# Tuning a minibinder against RlpA

The starting design is an 85-residue minibinder that lays its second strand along a loop of its target, the probable endolytic peptidoglycan transglycosylase RlpA from Sphingobacteriaceae. All structures and binding effects here are model predictions, so experiments might show something different.

Target: MKYFLLLSFCLVFTQVKAQRSGPSNDPDNIEKTVLATYYHRKFEGRRTSSGVKYRAKQLTAAHRTLPMGTLITVTNPDNGKSVIVKVNDRGPFSKKLAIDLSESAAKQIGIYHKGIASVNLNYTLE

Starting binder: ELEFKEIELEFKDITSKNPKKIEKVKKVLKKFVEKFEEELPNSIVVLRPFGDDYFTLTFLIDKKEKKLFDKYIKELYKELEKVLE

Folding the sequences together gives this model.
């Protein structure tokens, strides 16, 4: 078993003032604010729960319960940037975190270099 | 103040020979995460499974909870040794 010791810093989460453009009346359309992290690049090529391999350059996510293939629009409320990711993995298994993003997704919305970030999720259940 | 640690668990031989051991490992890991989150409320643990034979536990450990973390990580290793013997 290996330990990777990194110096941890206090995470300062910018307070998210969620401004909704009005919720959908569609009961299958879900919008919520959650904490996210992203995959370390060392996971490149590891097999995900869906059976496909994790690819840092693809726009994918892990979620504990959403069906594989679910498309999620992920928005960084601090800068307004969004990305659409496809659920292809289970996890993160953590009480406090709801989603793991691929490296490219985290970069596109500007949360790369943060350990944990608050994001808005929007998706439709089928 | 948070300290980062990470554990990698790779069970390549177990997957090919003892699938019941993999299920026991998963139960041990799930139980550990639940206990960690209950007892270390200012720290974070993230379990990431990759297939059936590779797992990571990523920790952000509150300095005030470090001694309790050290105790529980030792208990985790003991439980894993039992199921892998």
């Amino acid at each position: 078993m290996k330990y990777f010791l990194l110096l941890s810093f206090c995470l300062v989460f910018t307070q998210v003032k969620a401004q909704r453009s009005g919720p959908s009346n569609d009961p299958d359309n879900i919008e919520k604010t959650v904490l996210a992290t992203y995959y370390h690049r060392k996971f490149e090529g590891r097999r995900t729960s869906s059976g496909v391999k994790y690819r840092a350059k693809q726009l994918t996510a892990a979620h504990r319960t959403l069906p594989m293939g679910t498309l999620i629009t992920v928005t960084n409320p601090d800068n307004g940037k969004s990305v659409i990711v496809k659920v292809n993995d289970r996890g993160p298994f953590s009480k406090k975190l709801a989603i793991d993003l691929s490296e490219s997704a985290a970069k596109q919305i500007g949360i790369y270099h943060k350990g944990i970030a608050s994001v808005n999720l929007n998706y439709t259940l089928e | 103040e948070l300290e980062f640690k990470e554990i990698e668990l790779e069970f390549k031989d177990i997957t090919s020979k003892n699938p019941k051991k993999i299920e026991k490992v998963k139960k041990v890991l799930k139980k550990f995460v639940e206990k960690f989150e209950e007892e270390l409320p200012n720290s974070i643990v993230v379990l990431r499974p990759f297939g059936d034979d590779y797992f990571t536990l990523t920790f952000l450990i509150d300095k005030k909870e470090k001694k309790l973390f050290d105790k529980y990580i030792k208990e985790l290793y003991k439980e894993l040794e039992k199921v892998l013997e």

The binder's Val45 and Leu47 make backbone hydrogen bonds to target Ser94 and Phe93, and its Arg48 forms a salt bridge with target Asp100. Binder Phe50, Tyr54 and Thr56 gather around target Phe43, while glutamates on strand 1 pair with target Lys42 and Arg46. Each trial changes the template, meaning the best design so far.

## 1. F50Q

With F50Q, the binder is predicted to hold the target far less firmly. Binder Phe50, on strand 2, rests against target Tyr39, Phe43 and Arg46, whereas the glutamine variant cannot be placed reliably. A polar amide is probably a poor substitute for a ring in this aromatic patch. The template stays.

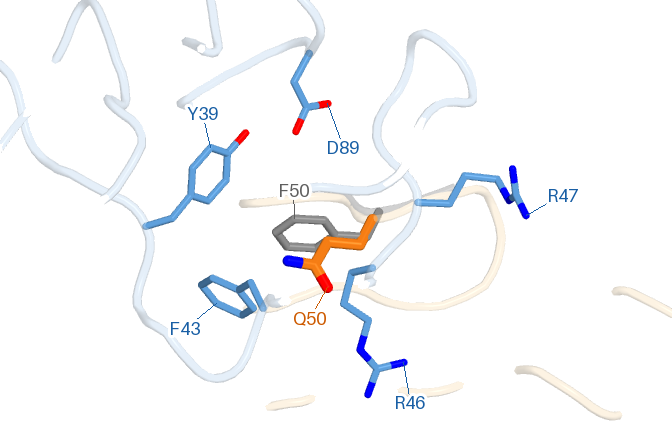
F50Q overlaid on the earlier pose, with the old side chain gray, the new one orange, and target residues including Tyr39, Phe43 and Arg46 blue. Here and below, any dashes link polar atoms that lie close in one sampled model; only those that persist from model to model count as bonds in the text.

## 2. I14E

Introduced into the template, I14E produces a predicted gain in binding and is carried forward. Neither residue at this binder loop position keeps a contact with the target, so the interface does not explain the gain.

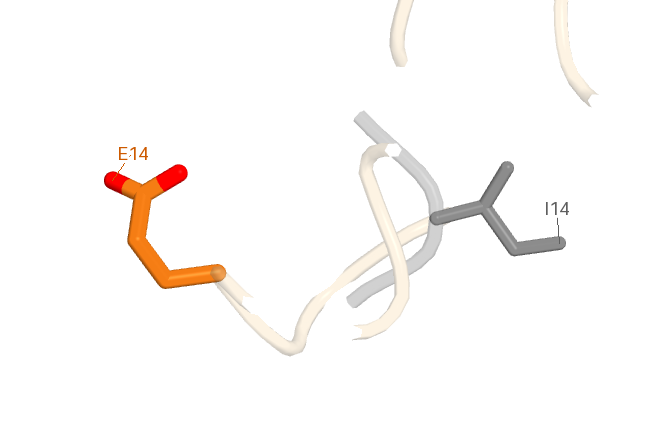
I14E, with the old binder overlaid on the new pose and no target residue close enough to draw.

## 3. E10K+G51Y

With E10K+G51Y in place, the modelled binder falls far behind the template, and both are dropped. Binder Glu10 pairs with target Arg46, and the backbone of loop residue Gly51 bonds to that of target Arg47. The variant finds no convincing placement. Lysine could repel the arginine, or tyrosine could crowd the loop.

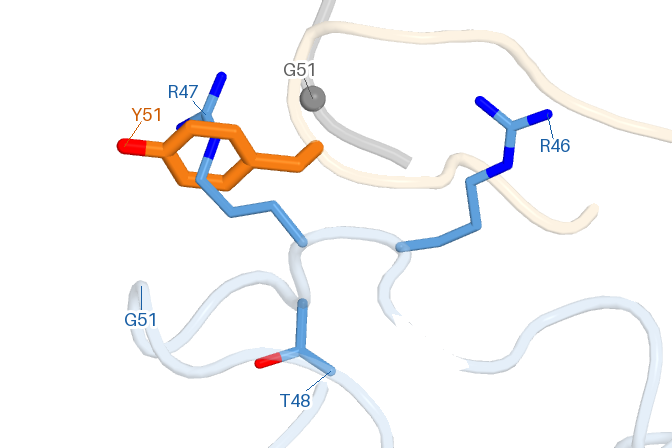
G51Y overlaid on the earlier pose, near target Arg46, Arg47 and Thr48.

## 4. V46A+Y72L

With V46A+Y72L, the binder is expected to hold the target far more firmly, and this becomes the template. On strand 2, Val46 sits against target Pro92, while alanine only grazes target Pro92, Phe93, Ser94 and Leu97. The binder shifts, and its Arg48 leaves target Phe43. A smaller side chain may let the strand settle better, but Y72L on helix 2 could contribute despite making no lasting contact.

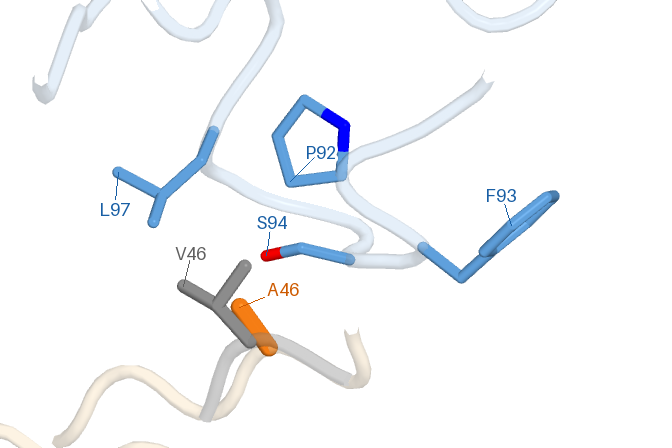
V46A near target Pro92, Phe93, Ser94 and Leu97, with the old binder overlaid on the new pose.

## 5. Y54Q+Y77E

Y54Q+Y77E produces a computed loss in binding and is not kept. On strand 3, Tyr54 lies against target Phe43 and Arg46, whereas glutamine offers only a hydrogen bond to that arginine. Binder position 77, on helix 2, loses a faint contact with target Leu7. As the pose moves, binder Glu8 replaces Glu10 opposite target Arg46, and Gly51 regains its backbone bond. The new polar contacts may not repay the lost aromatic packing.

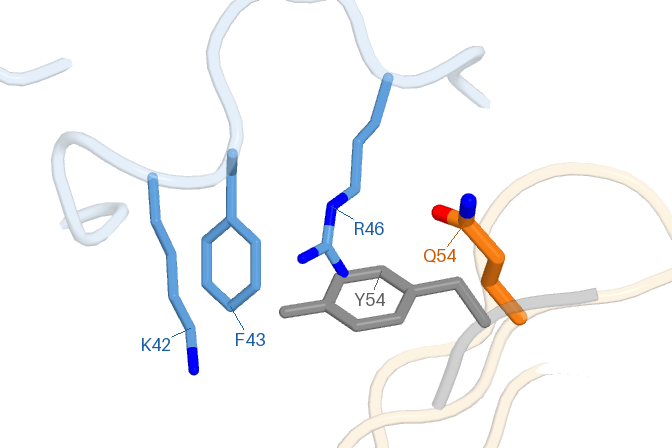
Y54Q with target Lys42, Phe43 and Arg46.

## 6. S43R

With S43R in place, the binder is predicted to match the template, which stays. This loop position trades a backbone hydrogen bond to target Lys96 for a glancing contact. The binder moves, and its Phe4 replaces its Leu60 against target Ile116, so gains and losses may cancel.

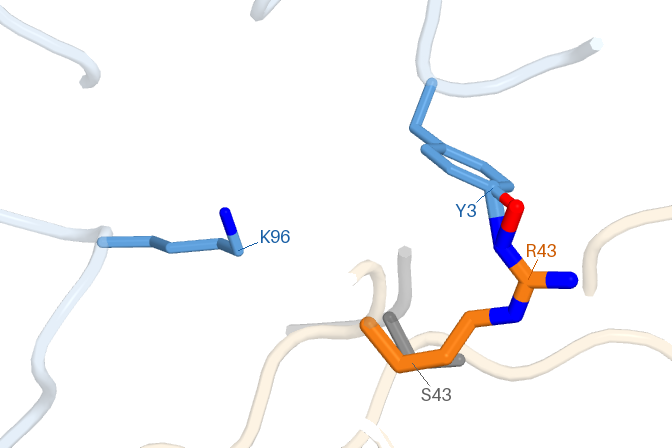
S43R with target Tyr3 and Lys96.

## 7. R48S

With R48S, the modelled grip is far weaker, so arginine stays. Binder Arg48 reaches from strand 2 to hydrogen-bond with target Thr37, lie against target Pro92 and pair with target Asp100. Serine manages only a hydrogen bond to the aspartate, in an altered pose. Both length and positive charge seem to matter.

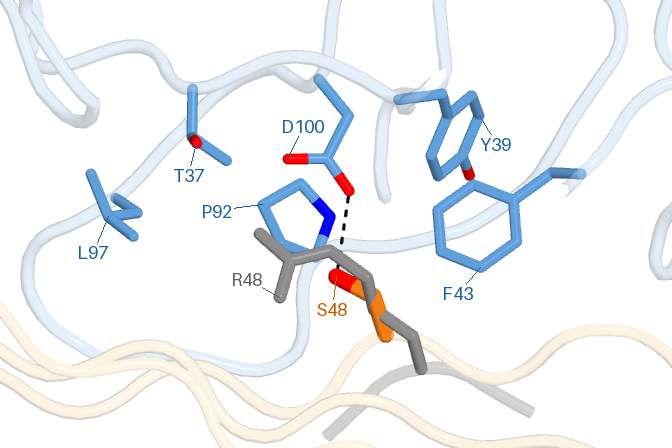
R48S with target residues including Thr37, Pro92 and Asp100.

## 8. F11Y+E37A

Added to the template, F11Y+E37A produces no net change in predicted binding and is left out. On helix 1, alanine still meets target Lys95 but lacks Glu37's hydrogen bond to its backbone. On strand 1, position 11 loses a marginal contact with target Lys2. Neither lost interaction looks essential.

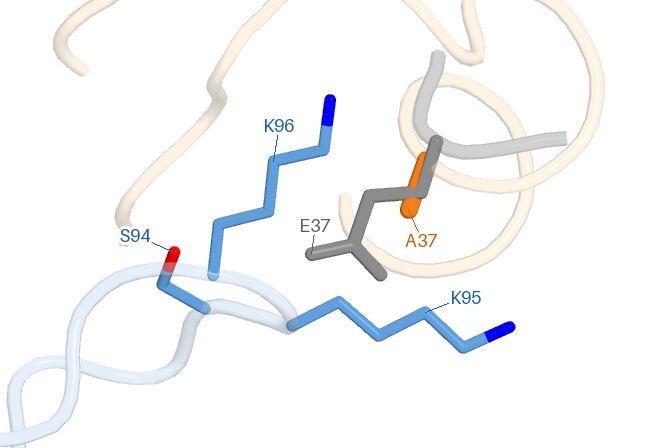
E37A with target Ser94, Lys95 and Lys96.

## 9. E10P+F11S

With E10P+F11S in place, the binder is computed to underperform the template by a wide margin, and the pair is discarded. Binder Glu10 has a salt bridge to target Arg46 and a backbone bond to target Phe4, while binder Phe11 brushes target Lys2. All of these vanish as the pose shifts. Proline lacks both the charge and a backbone NH, and may also distort strand 1.

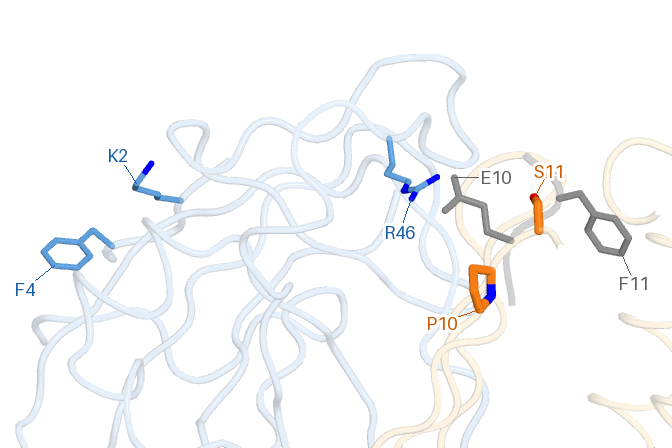
E10P+F11S with target Lys2, Phe4 and Arg46.

## 10. F4Y+F50W

With F4Y+F50W, the binder is predicted to hold on less firmly, so the template stands. Tryptophan keeps Phe50's partners, target Tyr39, Phe43 and Arg46. On strand 1, position 4 gives up a backbone bond to target Cys10 and packing against target Cys10 and Val12, and merely skims target His40. Binder Glu8 also stops resting on target Lys42. The larger ring at position 50 may fit less well, but the changes are not separated.

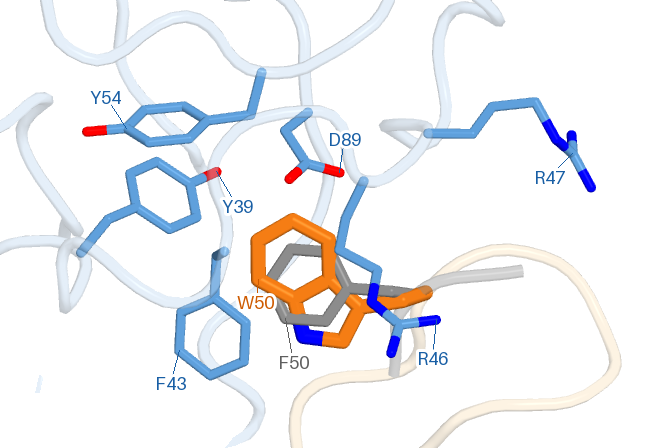
F50W with target residues including Tyr39, Phe43 and Arg46.

## 11. E1V+L2I

Introduced into the template, E1V+L2I produces a modelled loss in binding and is dropped. At the binder's N-terminus, Glu1 grazes target Phe13, and Leu2 grazes target Val12 and Thr14. The pose changes and neither replacement keeps a contact, though such faint interactions hardly explain the loss.

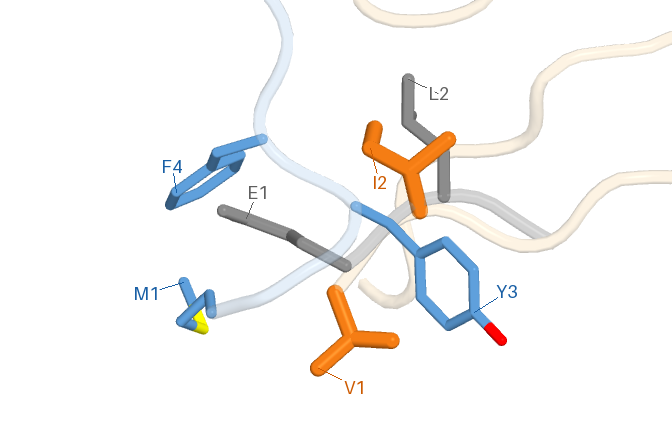
E1V+L2I near target Met1, Tyr3 and Phe4, with the old binder overlaid on the new pose.

## 12. P41E+I44E

With P41E+I44E in place, the binder is expected to trail far behind the template, which is retained. Binder loop residue Pro41 makes a backbone bond to target Lys96, and Ile44 on strand 2 nestles against target Lys96 and Leu97. The variant has no dependable pose. Despite the nearby lysine, glutamate may be costly to bury here, and losing proline may loosen the loop.

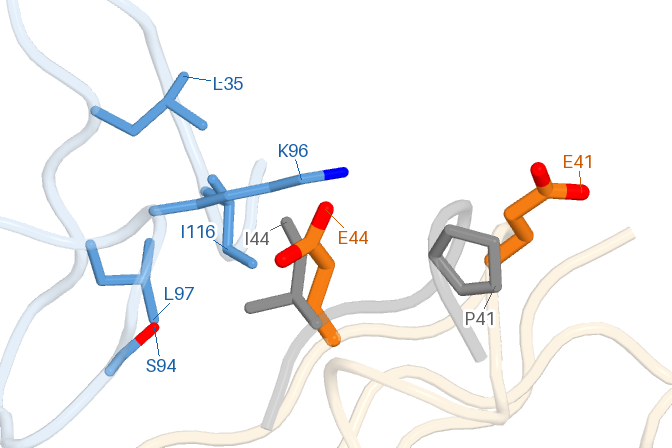
P41E+I44E with target residues including Lys96, Leu97 and Ile116.

## 13. L9I

With L9I, the binder is predicted to hold the target about as firmly, and leucine stays. On strand 1, Leu9 leans on target Leu5, while isoleucine only brushes target Phe4 and Leu5. That packing seems to contribute little.

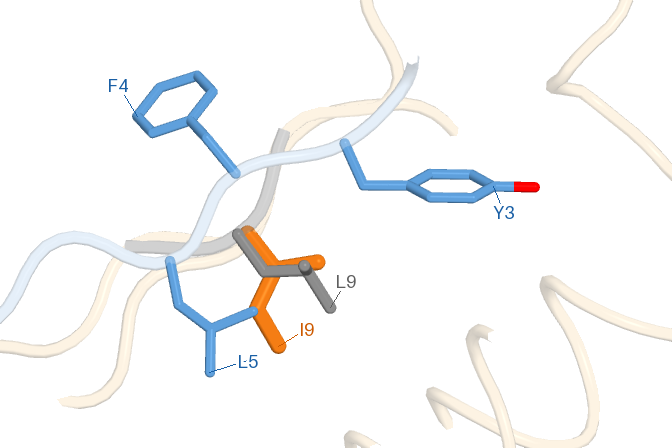
L9I with target Tyr3, Phe4 and Leu5.

## 14. I7K+R48V

I7K+R48V produces a large loss in computed binding and is rejected. Binder Ile7, on strand 1, lightly contacts target Leu5, Leu6 and Leu7, while Arg48 engages target Thr37, Pro92 and Asp100. No trustworthy placement emerges for the variant. Valine cannot form the salt bridge, which fits the R48S result, though the lysine may add to the damage.

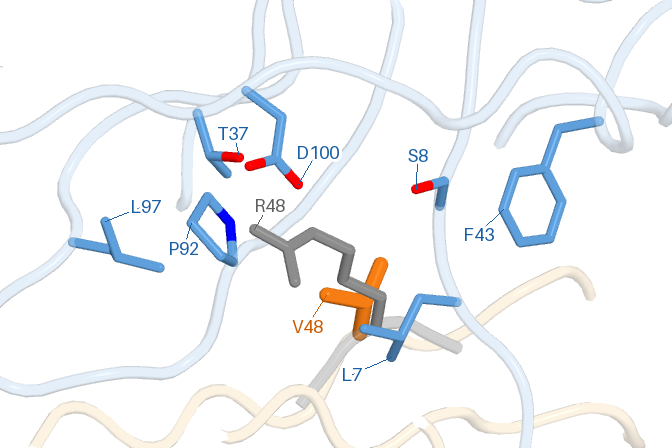
R48V with target residues including Thr37, Pro92 and Asp100.

## 15. E3F+K12E

With E3F+K12E in place, the modelled binder underperforms the template, so neither is kept. Binder Glu3 on strand 1 rests on target Phe9, and loop residue Lys12 skims target Lys2 and Phe4. Both positions disengage as the binder moves, but which change causes the loss is unclear.

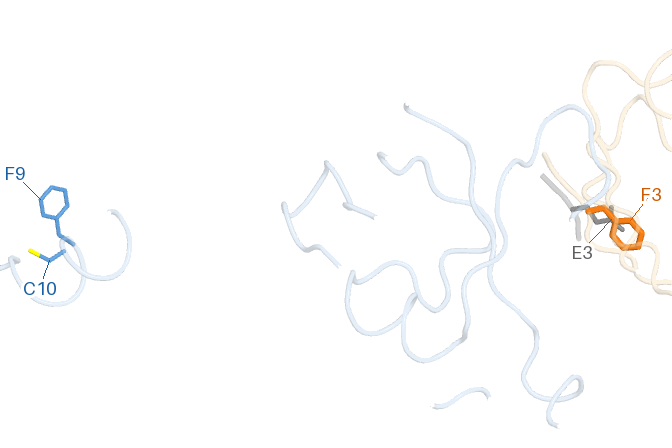
E3F with target Phe9 and Cys10.

## 16. F4Y+T56N

With F4Y+T56N, the binder is predicted to hold the target more firmly, and both join the template. Binder position 4 lets go of target Cys10 and Val12, while Asn56 on strand 3 meets target Phe43 as threonine does. In the shifted pose, binder Gly51 gains a backbone bond to target Arg47, and Glu8 loses its packing against target Lys42. The backbone bond may help. Since F4Y also appears in the losing trial 10, its partner change seems to matter, but neither is tested alone.

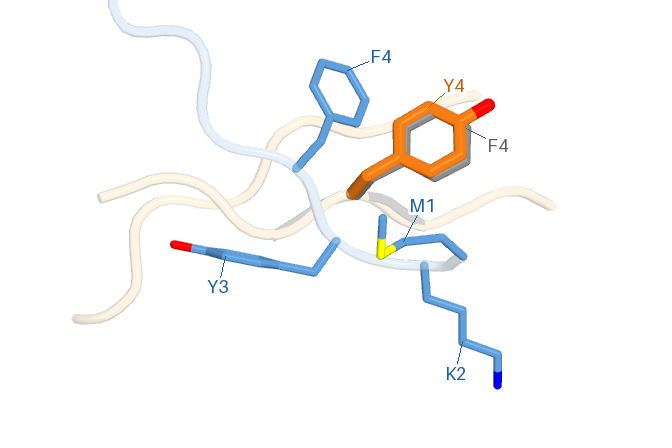
F4Y near target Met1, Lys2, Tyr3 and Phe4, with the old binder overlaid on the new pose.

## 17. K20R+L60V

Introduced into the template, K20R+L60V produces no net change in expected binding and is not adopted. Binder position 20, on helix 1, has no stable target contact either way. On strand 3, Leu60 sits against target Ile116, which the shorter valine scarcely reaches in the adjusted pose. This contact appears forgiving.

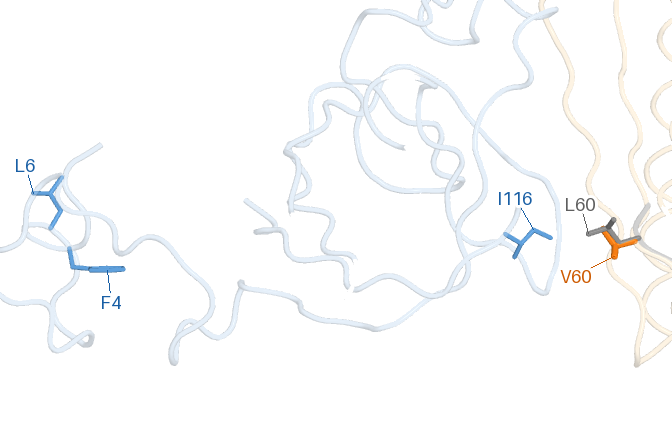
L60V with target Phe4, Leu6 and Ile116.

## The best design and what the target wants

The best design comes from trial 16 and carries F4Y+I14E+V46A+T56N+Y72L. It is predicted to bind far better than the start, with a confidently modelled interface.

Final binder: ELEYKEIELEFKDETSKNPKKIEKVKKVLKKFVEKFEEELPNSIVALRPFGDDYFNLTFLIDKKEKKLFDKLIKELYKELEKVLE

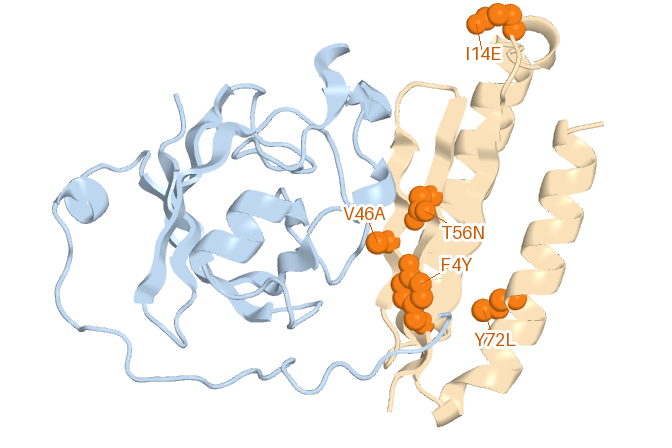
The final complex, with the target pale blue, the binder pale orange and side chains that differ from the start as orange spheres.

The predictions favor a binder whose strand 2 backbone bonds to target Phe93 and Ser94, with a long, positive side chain at position 48 reaching target Asp100 and phenylalanine at 50 against target Tyr39, Phe43 and Arg46. Single changes support both side-chain choices.

Paired changes point more tentatively to hydrophobic Ile44, small Ala46, Gly51 in the loop, aromatic Tyr54, and acidic Glu10 facing target Arg46. Glu14 helps without an evident contact, and binder positions 9, 37, 43 and 60 tolerate the changes tried. Contacts with the target's N-terminal stretch are missing from the final interface and look like a poor foundation.

Above all, the predictions favor avoiding short, neutral residues at binder position 48, polar replacements at 44, 50 and 54, and lysine or proline at 10.